# Fitting a helical minibinder to a response regulator receiver domain

A protein surface that mixes oily and charged side chains poses an awkward chemical problem. Covering the oily groups releases ordered water, but covering a charge is costly unless something replaces the water around it. The site considered here, on a response regulator receiver domain-containing protein from Chryseolinea, was such a mixture. The sequence shown may be just one domain of that protein.

Target sequence: MHFFDSTQKSYQTITLMKRTILLVDDDPFFRFMHERLLLAVRPDFEIRMTEDGAQALQDIHACIAGERNLPDYILLDSEMPGMNGKEFLEAFRTLIFPGKENIQIVLVSTSADPIPLSGYEQYKIMSFTKPIRIDQLKEIIFPEPMVHAMKKH

The binder was a 67-residue minibinder in which a loop joined helix 1 to helix 2.

Starting sequence: SLEEQLEKAKEEHESYKKRYSDVKEMYDEEDSEIIRKDLKLTLKVAAEMVDFYKELIKELKAAIAAQ

This is the structural model for those sequences.
């Protein structure tokens, strides 16, 4: 039972409103797998997919311009050709717009040593190895009255 | 060069074997029927890619030997 039983319905309502995912990965196998797992957890997710950090940044600029809904989650591959995940985060850092603070960034990588998170404390950011496991996805998506542990590197 | 293509094919073959193993572990641990069905589809894709690169390696080795 979560600590906030008097507000439990409010947390569930807020979580269900978070539906938009920007999935950023150059590898079609991982894009396919992660899309399938996300929809298996919540079939109502709206998933947009991009193949590198530059495309992801273009998607964000379109959101800022009002052309698309801002993502609630960015599932970001750290290891991509062209603009990689770290380069995307550096560019994303310079952007100032309403709602940026509500975006949950989820870094994924094939390396056992993920990108160090020092310097990114102002973001809601988490880090995992690929492929993301179901229990990790559920931890990200479902109610958070308890602070869950973040991987540090 | 054919040698560079062979080395890349070997790397991809090993990568997909690892992807298969990782997804297999998730599948074996998963209780949800819906999630297991999706993981099984992912396993099928990974297995097909393993076989694709295995055959590509054979073809590239034959091409190099015929030079």
């Amino acid at each position: 039972m979560h600590f906030f039983d008097s507000t439990q319905k409010s947390y569930q309502t807020i979580t269900l409103m978070k539906r938009t995912i920007l999935l950023v990965d150059d590898d079609p196998f991982f894009r396919f797998m992660h899309e399938r797992l996300l929809l298996a957890v919540r079939p109502d997710f709206e998933i947009r997919m991009t193949e590198d950090g530059a495309q992801a940044l273009q998607d964000i600029h379109a959101c800022i311009a009002g052309e698309r809904n801002l993502p609630d989650y960015i599932l970001l591959d750290s290891e991509m050709p062209g603009m990689n995940g770290k380069e995307f985060l550096e560019a994303f850092r310079t952007l100032i717009f309403p709602g940026k603070e509500n975006i949950q960034i989820v870094l994924v990588s094939t390396s056992a040593d993920p990108i160090p998170l020092s310097g990114y404390e102002q973001y809601k950011i988490m880090s995992f190895t690929k492929p993301i496991r179901i229990d990790q996805l559920k931890e990200i998506i479902f109610p958070e009255p308890m602070v869950h542990a973040m991987k540090k590197h | 060069s054919l040698e560079e293509q062979l080395e890349k094919a070997k790397e991809e073959h090993e990568s997909y074997k690892k992807r298969y193993s990782d997804v297999k572990e998730m599948y074996d641990e998963e209780d949800s029927e819906i999630i297991r069905k999706d993981l099984k589809l992912t396993l099928k894709v990974a297995a097909e890619m393993v076989d694709f690169y295995k055959e590509l390696i054979k073809e590239l080795k034959a091409a190099i030997a015929a030079q």

All structures and outcomes were computed, not measured, so any verdict on binding is a prediction from the score of a modelled interface. A script chose the edits, and each mutant was compared with the parent, meaning the best design up to that point. The starting design could not be placed on the target with confidence.

## Helix 1 and the connecting loop

The mutant S15→A, in the binder's helix 1, was inferior to the parent by the score. Alanine lacks serine's hydroxyl and generally suits a helix better, but neither design had a reliable placement, so no contact could explain the result.

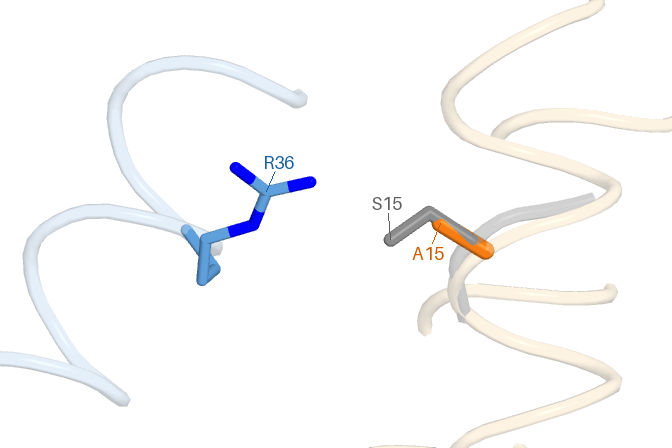
The S15→A edit near target R36, with the old binder laid onto the new pose; the old side chain is gray, the new one orange and target residues blue. Each close-up shows one of several predicted models, with close polar atoms joined by dashes; the discussion ignores those that don't recur across predictions.

One position along, Y16→S gave an inferior score. It exchanged a broad aromatic ring for a small polar group, leaving less surface to bury. With both poses uncertain, it was unclear whether that surface had mattered.

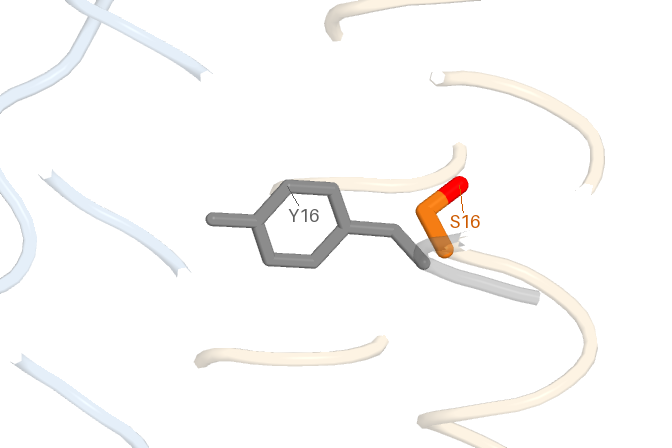
The Y16→S edit, with the old binder laid onto the new pose and no target residue close enough to draw.

Y16→F was also inferior by the score. This gentler edit kept the ring and removed only the hydroxyl, but the binder still had no dependable position on the target.

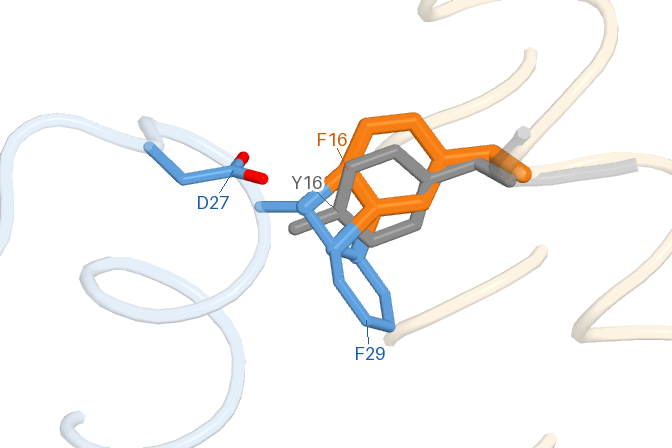
The Y16→F edit beside target D27 and F29, with the old binder laid onto the new pose.

In the binder's loop, E30→D made a mutant that the score judged inferior. Aspartate holds the same negative charge one carbon closer to the backbone. The models were too uncertain to tie that shortening to any target residue.

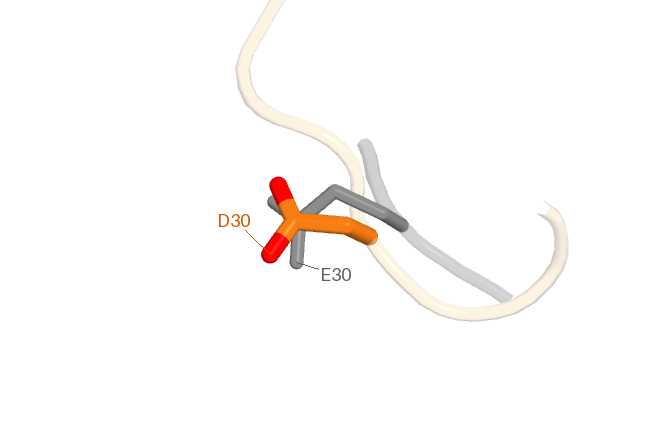
The E30→D edit, with the old binder laid onto the new pose and no target residue within drawing range.

Back in helix 1, M26→F proved inferior by the score. A flexible, sulfur-containing chain became a rigid ring, which keeps the position oily but adapts less readily to its neighbours. No trustworthy pose emerged to show whether that was the cause.

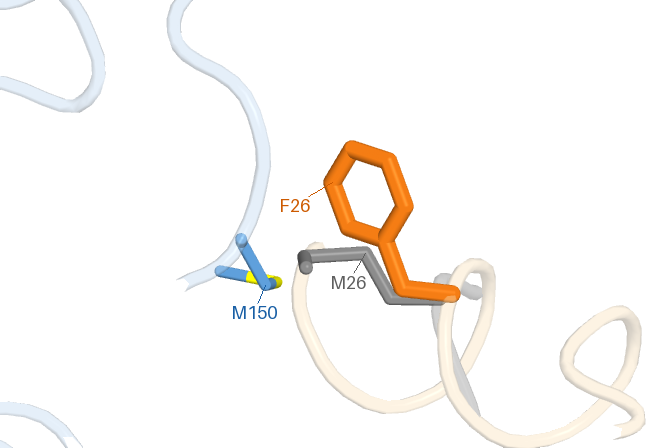
The M26→F edit near target M150, with the old binder laid onto the new pose.

## Along both helices

R19→K in helix 1 and L39→P in helix 2 came together, in a mutant that was inferior by the score. Lysine kept the positive charge, while proline lacks the backbone hydrogen that a helix needs and tends to bend it. The proline was a plausible suspect, but the edits were not separated and the placement stayed uncertain.

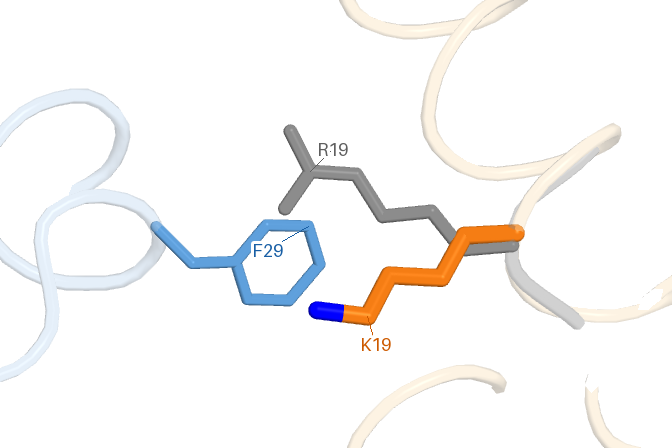
The R19→K edit near target F29, with the old binder laid onto the new pose.

The score rated T42→E, in helix 2, inferior to the parent. A short, neutral side chain became a longer, negative one that is costly to take out of water. Neither version had credible contacts against which to check that explanation.

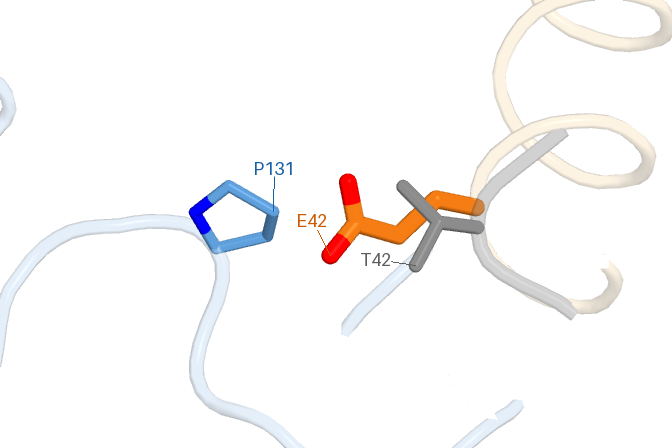
The T42→E edit near target P131, with the old binder laid onto the new pose.

L39→E likewise came out inferior by the score. Glutamate, unlike proline, sits comfortably in a helix, but both edits removed leucine's branched hydrocarbon chain. That shared loss may have mattered, although the binder's position remained unresolved.

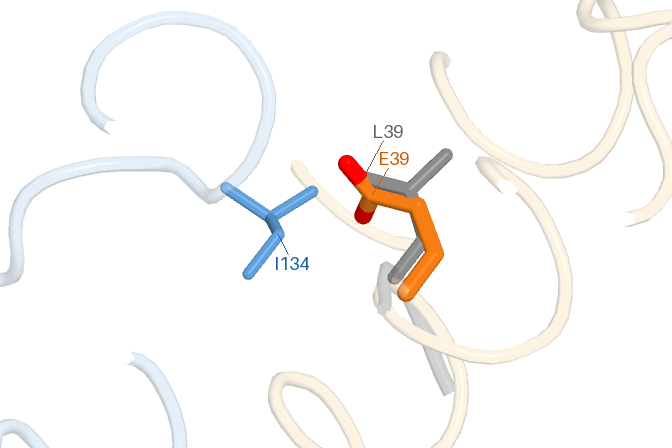
The L39→E edit near target I134, with the old binder laid onto the new pose.

With V23→F in helix 1, the mutant was inferior by the score. The position stayed nonpolar and grew considerably larger, yet the model still did not settle on a pose. Extra oily surface alone was not enough here.

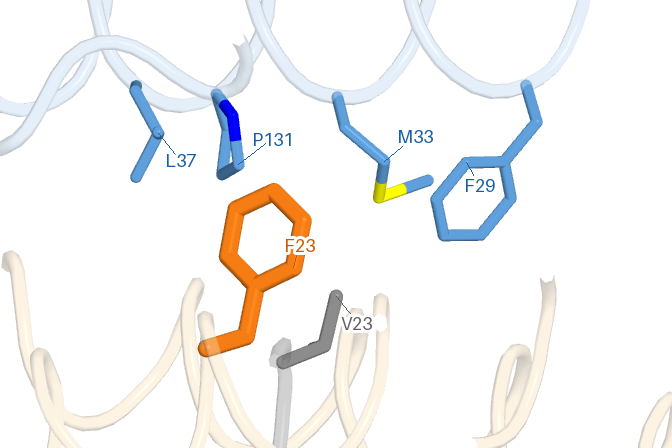
The V23→F edit among target F29, M33, L37 and P131.

A46→R, in helix 2, returned an inferior score. It replaced a methyl group with a long, positive side chain, changing size and charge at once. Without a firm pose, neither property could be singled out.

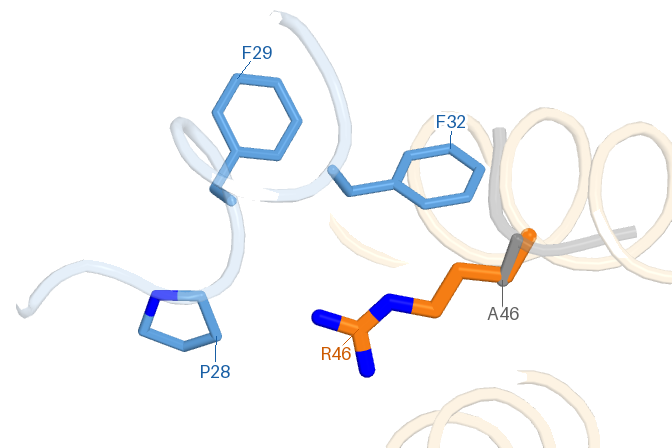
The A46→R edit near target P28, F29 and F32, with the old binder laid onto the new pose.

R19→H in helix 1 was inferior to the parent by the score. Histidine is shorter than arginine and mostly uncharged at neutral pH, so it offers an acidic partner less. Whether such a partner was involved could not be read from these uncertain models.

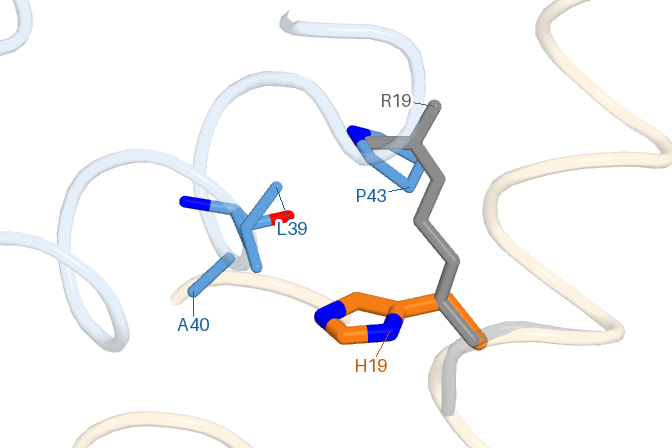
The R19→H edit near target L39, A40 and P43, with the old binder laid onto the new pose.

The helix 2 edit V45→F was superior by the score, and this mutant became the parent. With valine there had been no convincing placement; with phenylalanine there was one, in which the new ring lay against the target's P28, F29 and F32. Aromatic rings pack well against each other and against proline, so F45 probably supplied a broad anchor that valine was too short to provide. Since phenylalanine had not helped at position 23, where the ring sat appeared to count as much as its chemistry.

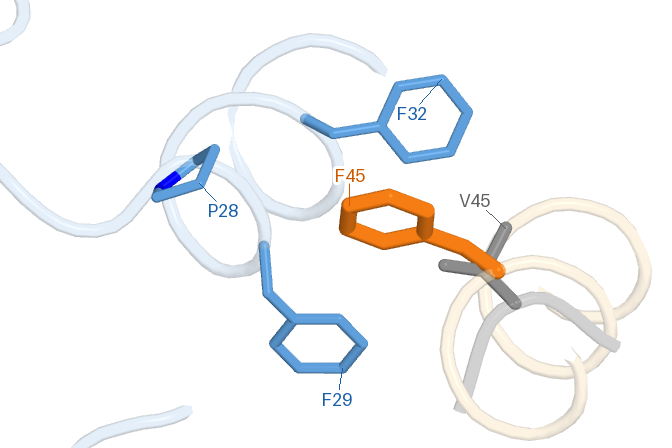
The V45→F edit beside target P28, F29 and F32.

On this new parent, R19→A was far inferior by the score. The binder's R19 had formed a salt bridge with the target's D27 while also resting against the target's F29. Alanine could supply neither the charge nor the reach, and confidence in the pose was lost. Arginine seemed to suit this spot because one side chain served both an acidic group and the aromatic ring next to it.

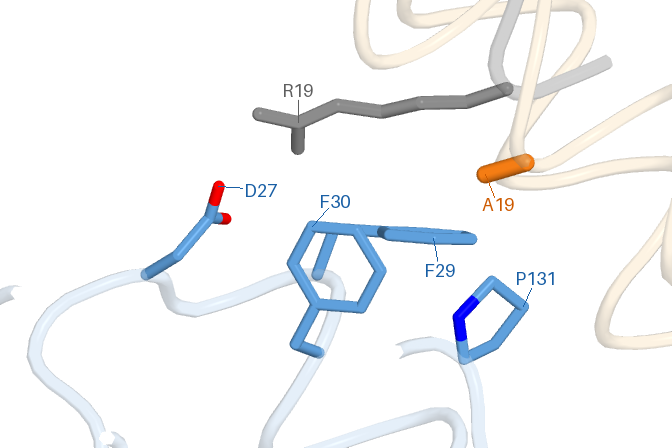
The R19→A edit with target D27, F29, F30 and P131.

Y16→F, now made with F45 present, was again inferior by the score. The parent's tyrosine had leaned on the target's F29, whereas the mutant could not be placed reliably. Phenylalanine retained the ring, so that contact did not explain the loss. The hydroxyl may have helped in some other way, but no hydrogen bond to the target was identified.

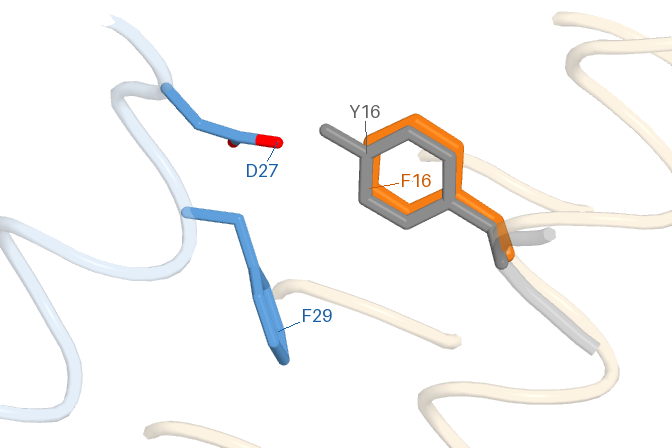
The Y16→F edit beside target D27 and F29.

## The middle of helix 2 and the early turns of helix 1

F45→L produced a mutant inferior to the parent by the score. Leucine still touched the target's F29 and F32 but no longer reached P28, and a new contact elsewhere, between the binder's D22 and the target's P131, did not make up the difference. Taken with the original valine, this suggested that position 45 benefited from the breadth of a ring as well as from being oily.

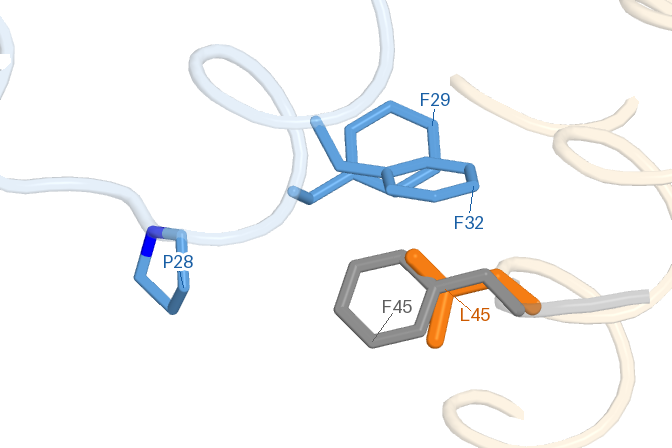
The F45→L edit beside target P28, F29 and F32.

The paired edits T42→S and A46→L were far inferior by the score. In the parent, the binder's T42 had met the target's F29 and M33, and A46 had also lain against F29; the mutant had no secure pose. Serine removed a methyl group from one position while leucine added bulk a turn away. Lost packing, crowding or both could have been responsible, and the pair could not distinguish them.

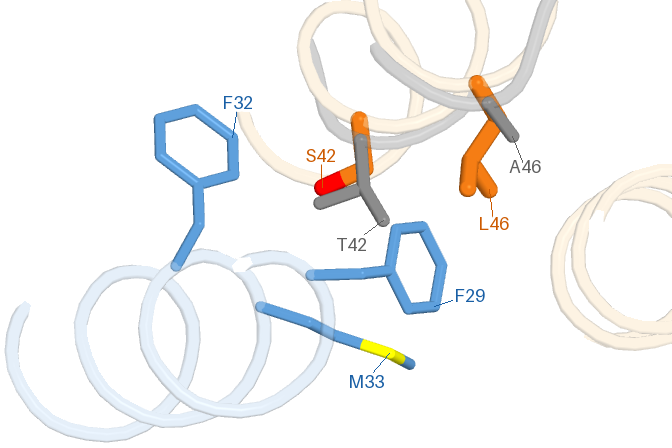
The T42→S and A46→L edits near target F29, F32 and M33, with the mutant laid onto the parent's pose.

T42→I was far superior by the score and was carried forward alongside F45. Isoleucine kept threonine's contacts with the target's F29 and M33 and extended them to F32 and L37. The binder's D22 also came against the target's P131, though that had happened in the inferior F45→L mutant too.

Both threonine and isoleucine branch close to the backbone, but isoleucine carries an ethyl group in place of the hydroxyl. The likely gain came from filling more of an oily patch while no longer burying a polar group. That reading also fitted the inferior mutants with glutamate or serine here, although the first lacked a reliable pose and the second included another edit.

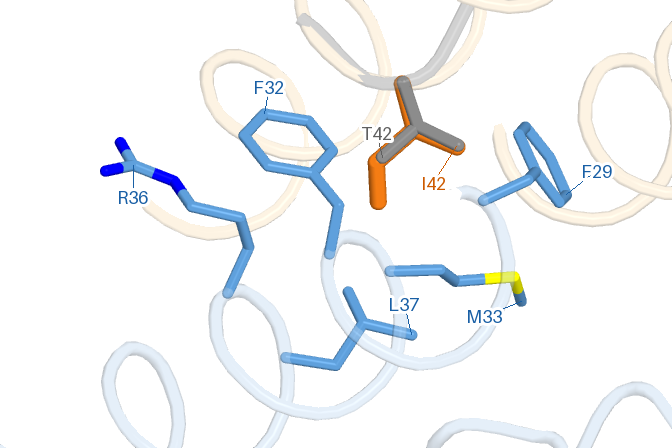
The T42→I edit among target F29, F32, M33, R36 and L37.

Together, E11→R and E12→K in helix 1 were superior by the score, and both were kept. Neither position made a lasting contact with the target before or after, so the contacts did not explain the gain. Replacing negative charges with positive ones might have altered longer-range electrostatics or charge pairing within the binder, but neither edit could be credited alone.

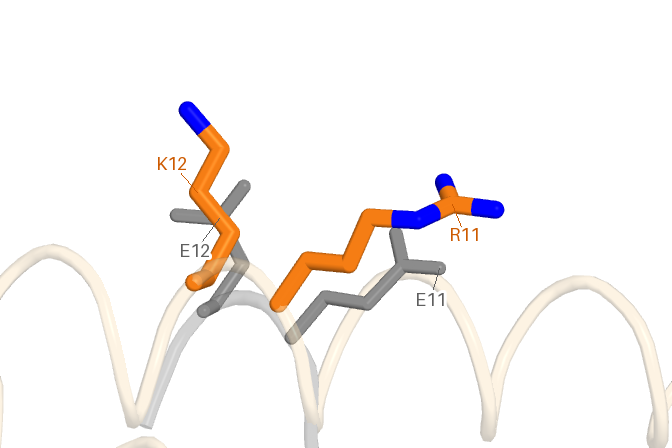
The E11→R and E12→K edits, with no target residue close enough to draw.

## The whole interface

The best design overall carried E11→R, E12→K, T42→I and V45→F. It was far superior to the starting design by the score, and its interface was predicted with confidence.

Final sequence: SLEEQLEKAKRKHESYKKRYSDVKEMYDEEDSEIIRKDLKLILKFAAEMVDFYKELIKELKAAIAAQ

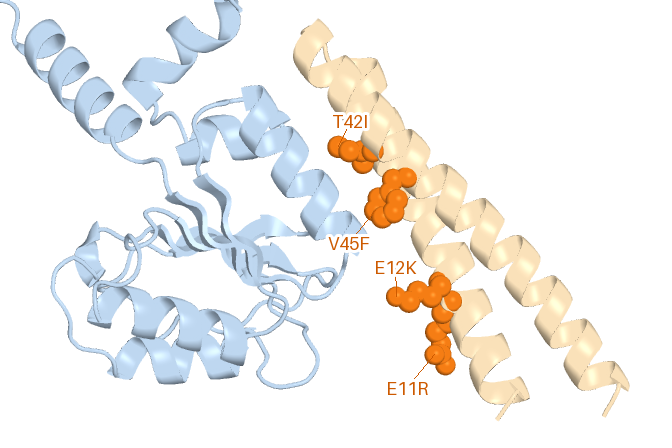
The final complex, with the target pale blue, the binder pale orange and side chains that differ from the start shown as orange spheres.

The predictions favored a binder that covered the target's exposed hydrophobic helix face, with the target's F29 surrounded by the binder's Y16, R19, I42, F45 and A46. The clearest preferences were for an aromatic ring at binder position 45, spanning target P28, F29 and F32, and a branched hydrocarbon at position 42, reaching target F29, F32, M33 and L37. On helix 1 they favored arginine at 19, paired with target D27 and lying against F29 and F30, and tyrosine at 16.

Other binder residues extended the nonpolar surface: V23 met target M33, M26 met M33, R133 and I134, I35 met I134, L39 met L37, and L41 met F32. The binder's D22 rested on target P131, and its D38 formed a salt bridge with target R36. Of these positions, only 23, 26 and 39 were varied, all before a reliable pose existed, so their needs were less certain. Positive charges at binder positions 11 and 12 were favored as a pair, without steady target contact.

The predictions argued most firmly against shortening R19, shrinking F45, removing the hydroxyl of Y16, or combining a smaller residue at 42 with a larger one at 46. More tentatively, they disfavored charges at 39, 42 and 46, extra rings at 23 and 26, and proline within helix 2. What they favored overall was a closely fitted oily centre, bordered by charges that met opposite charges on the target.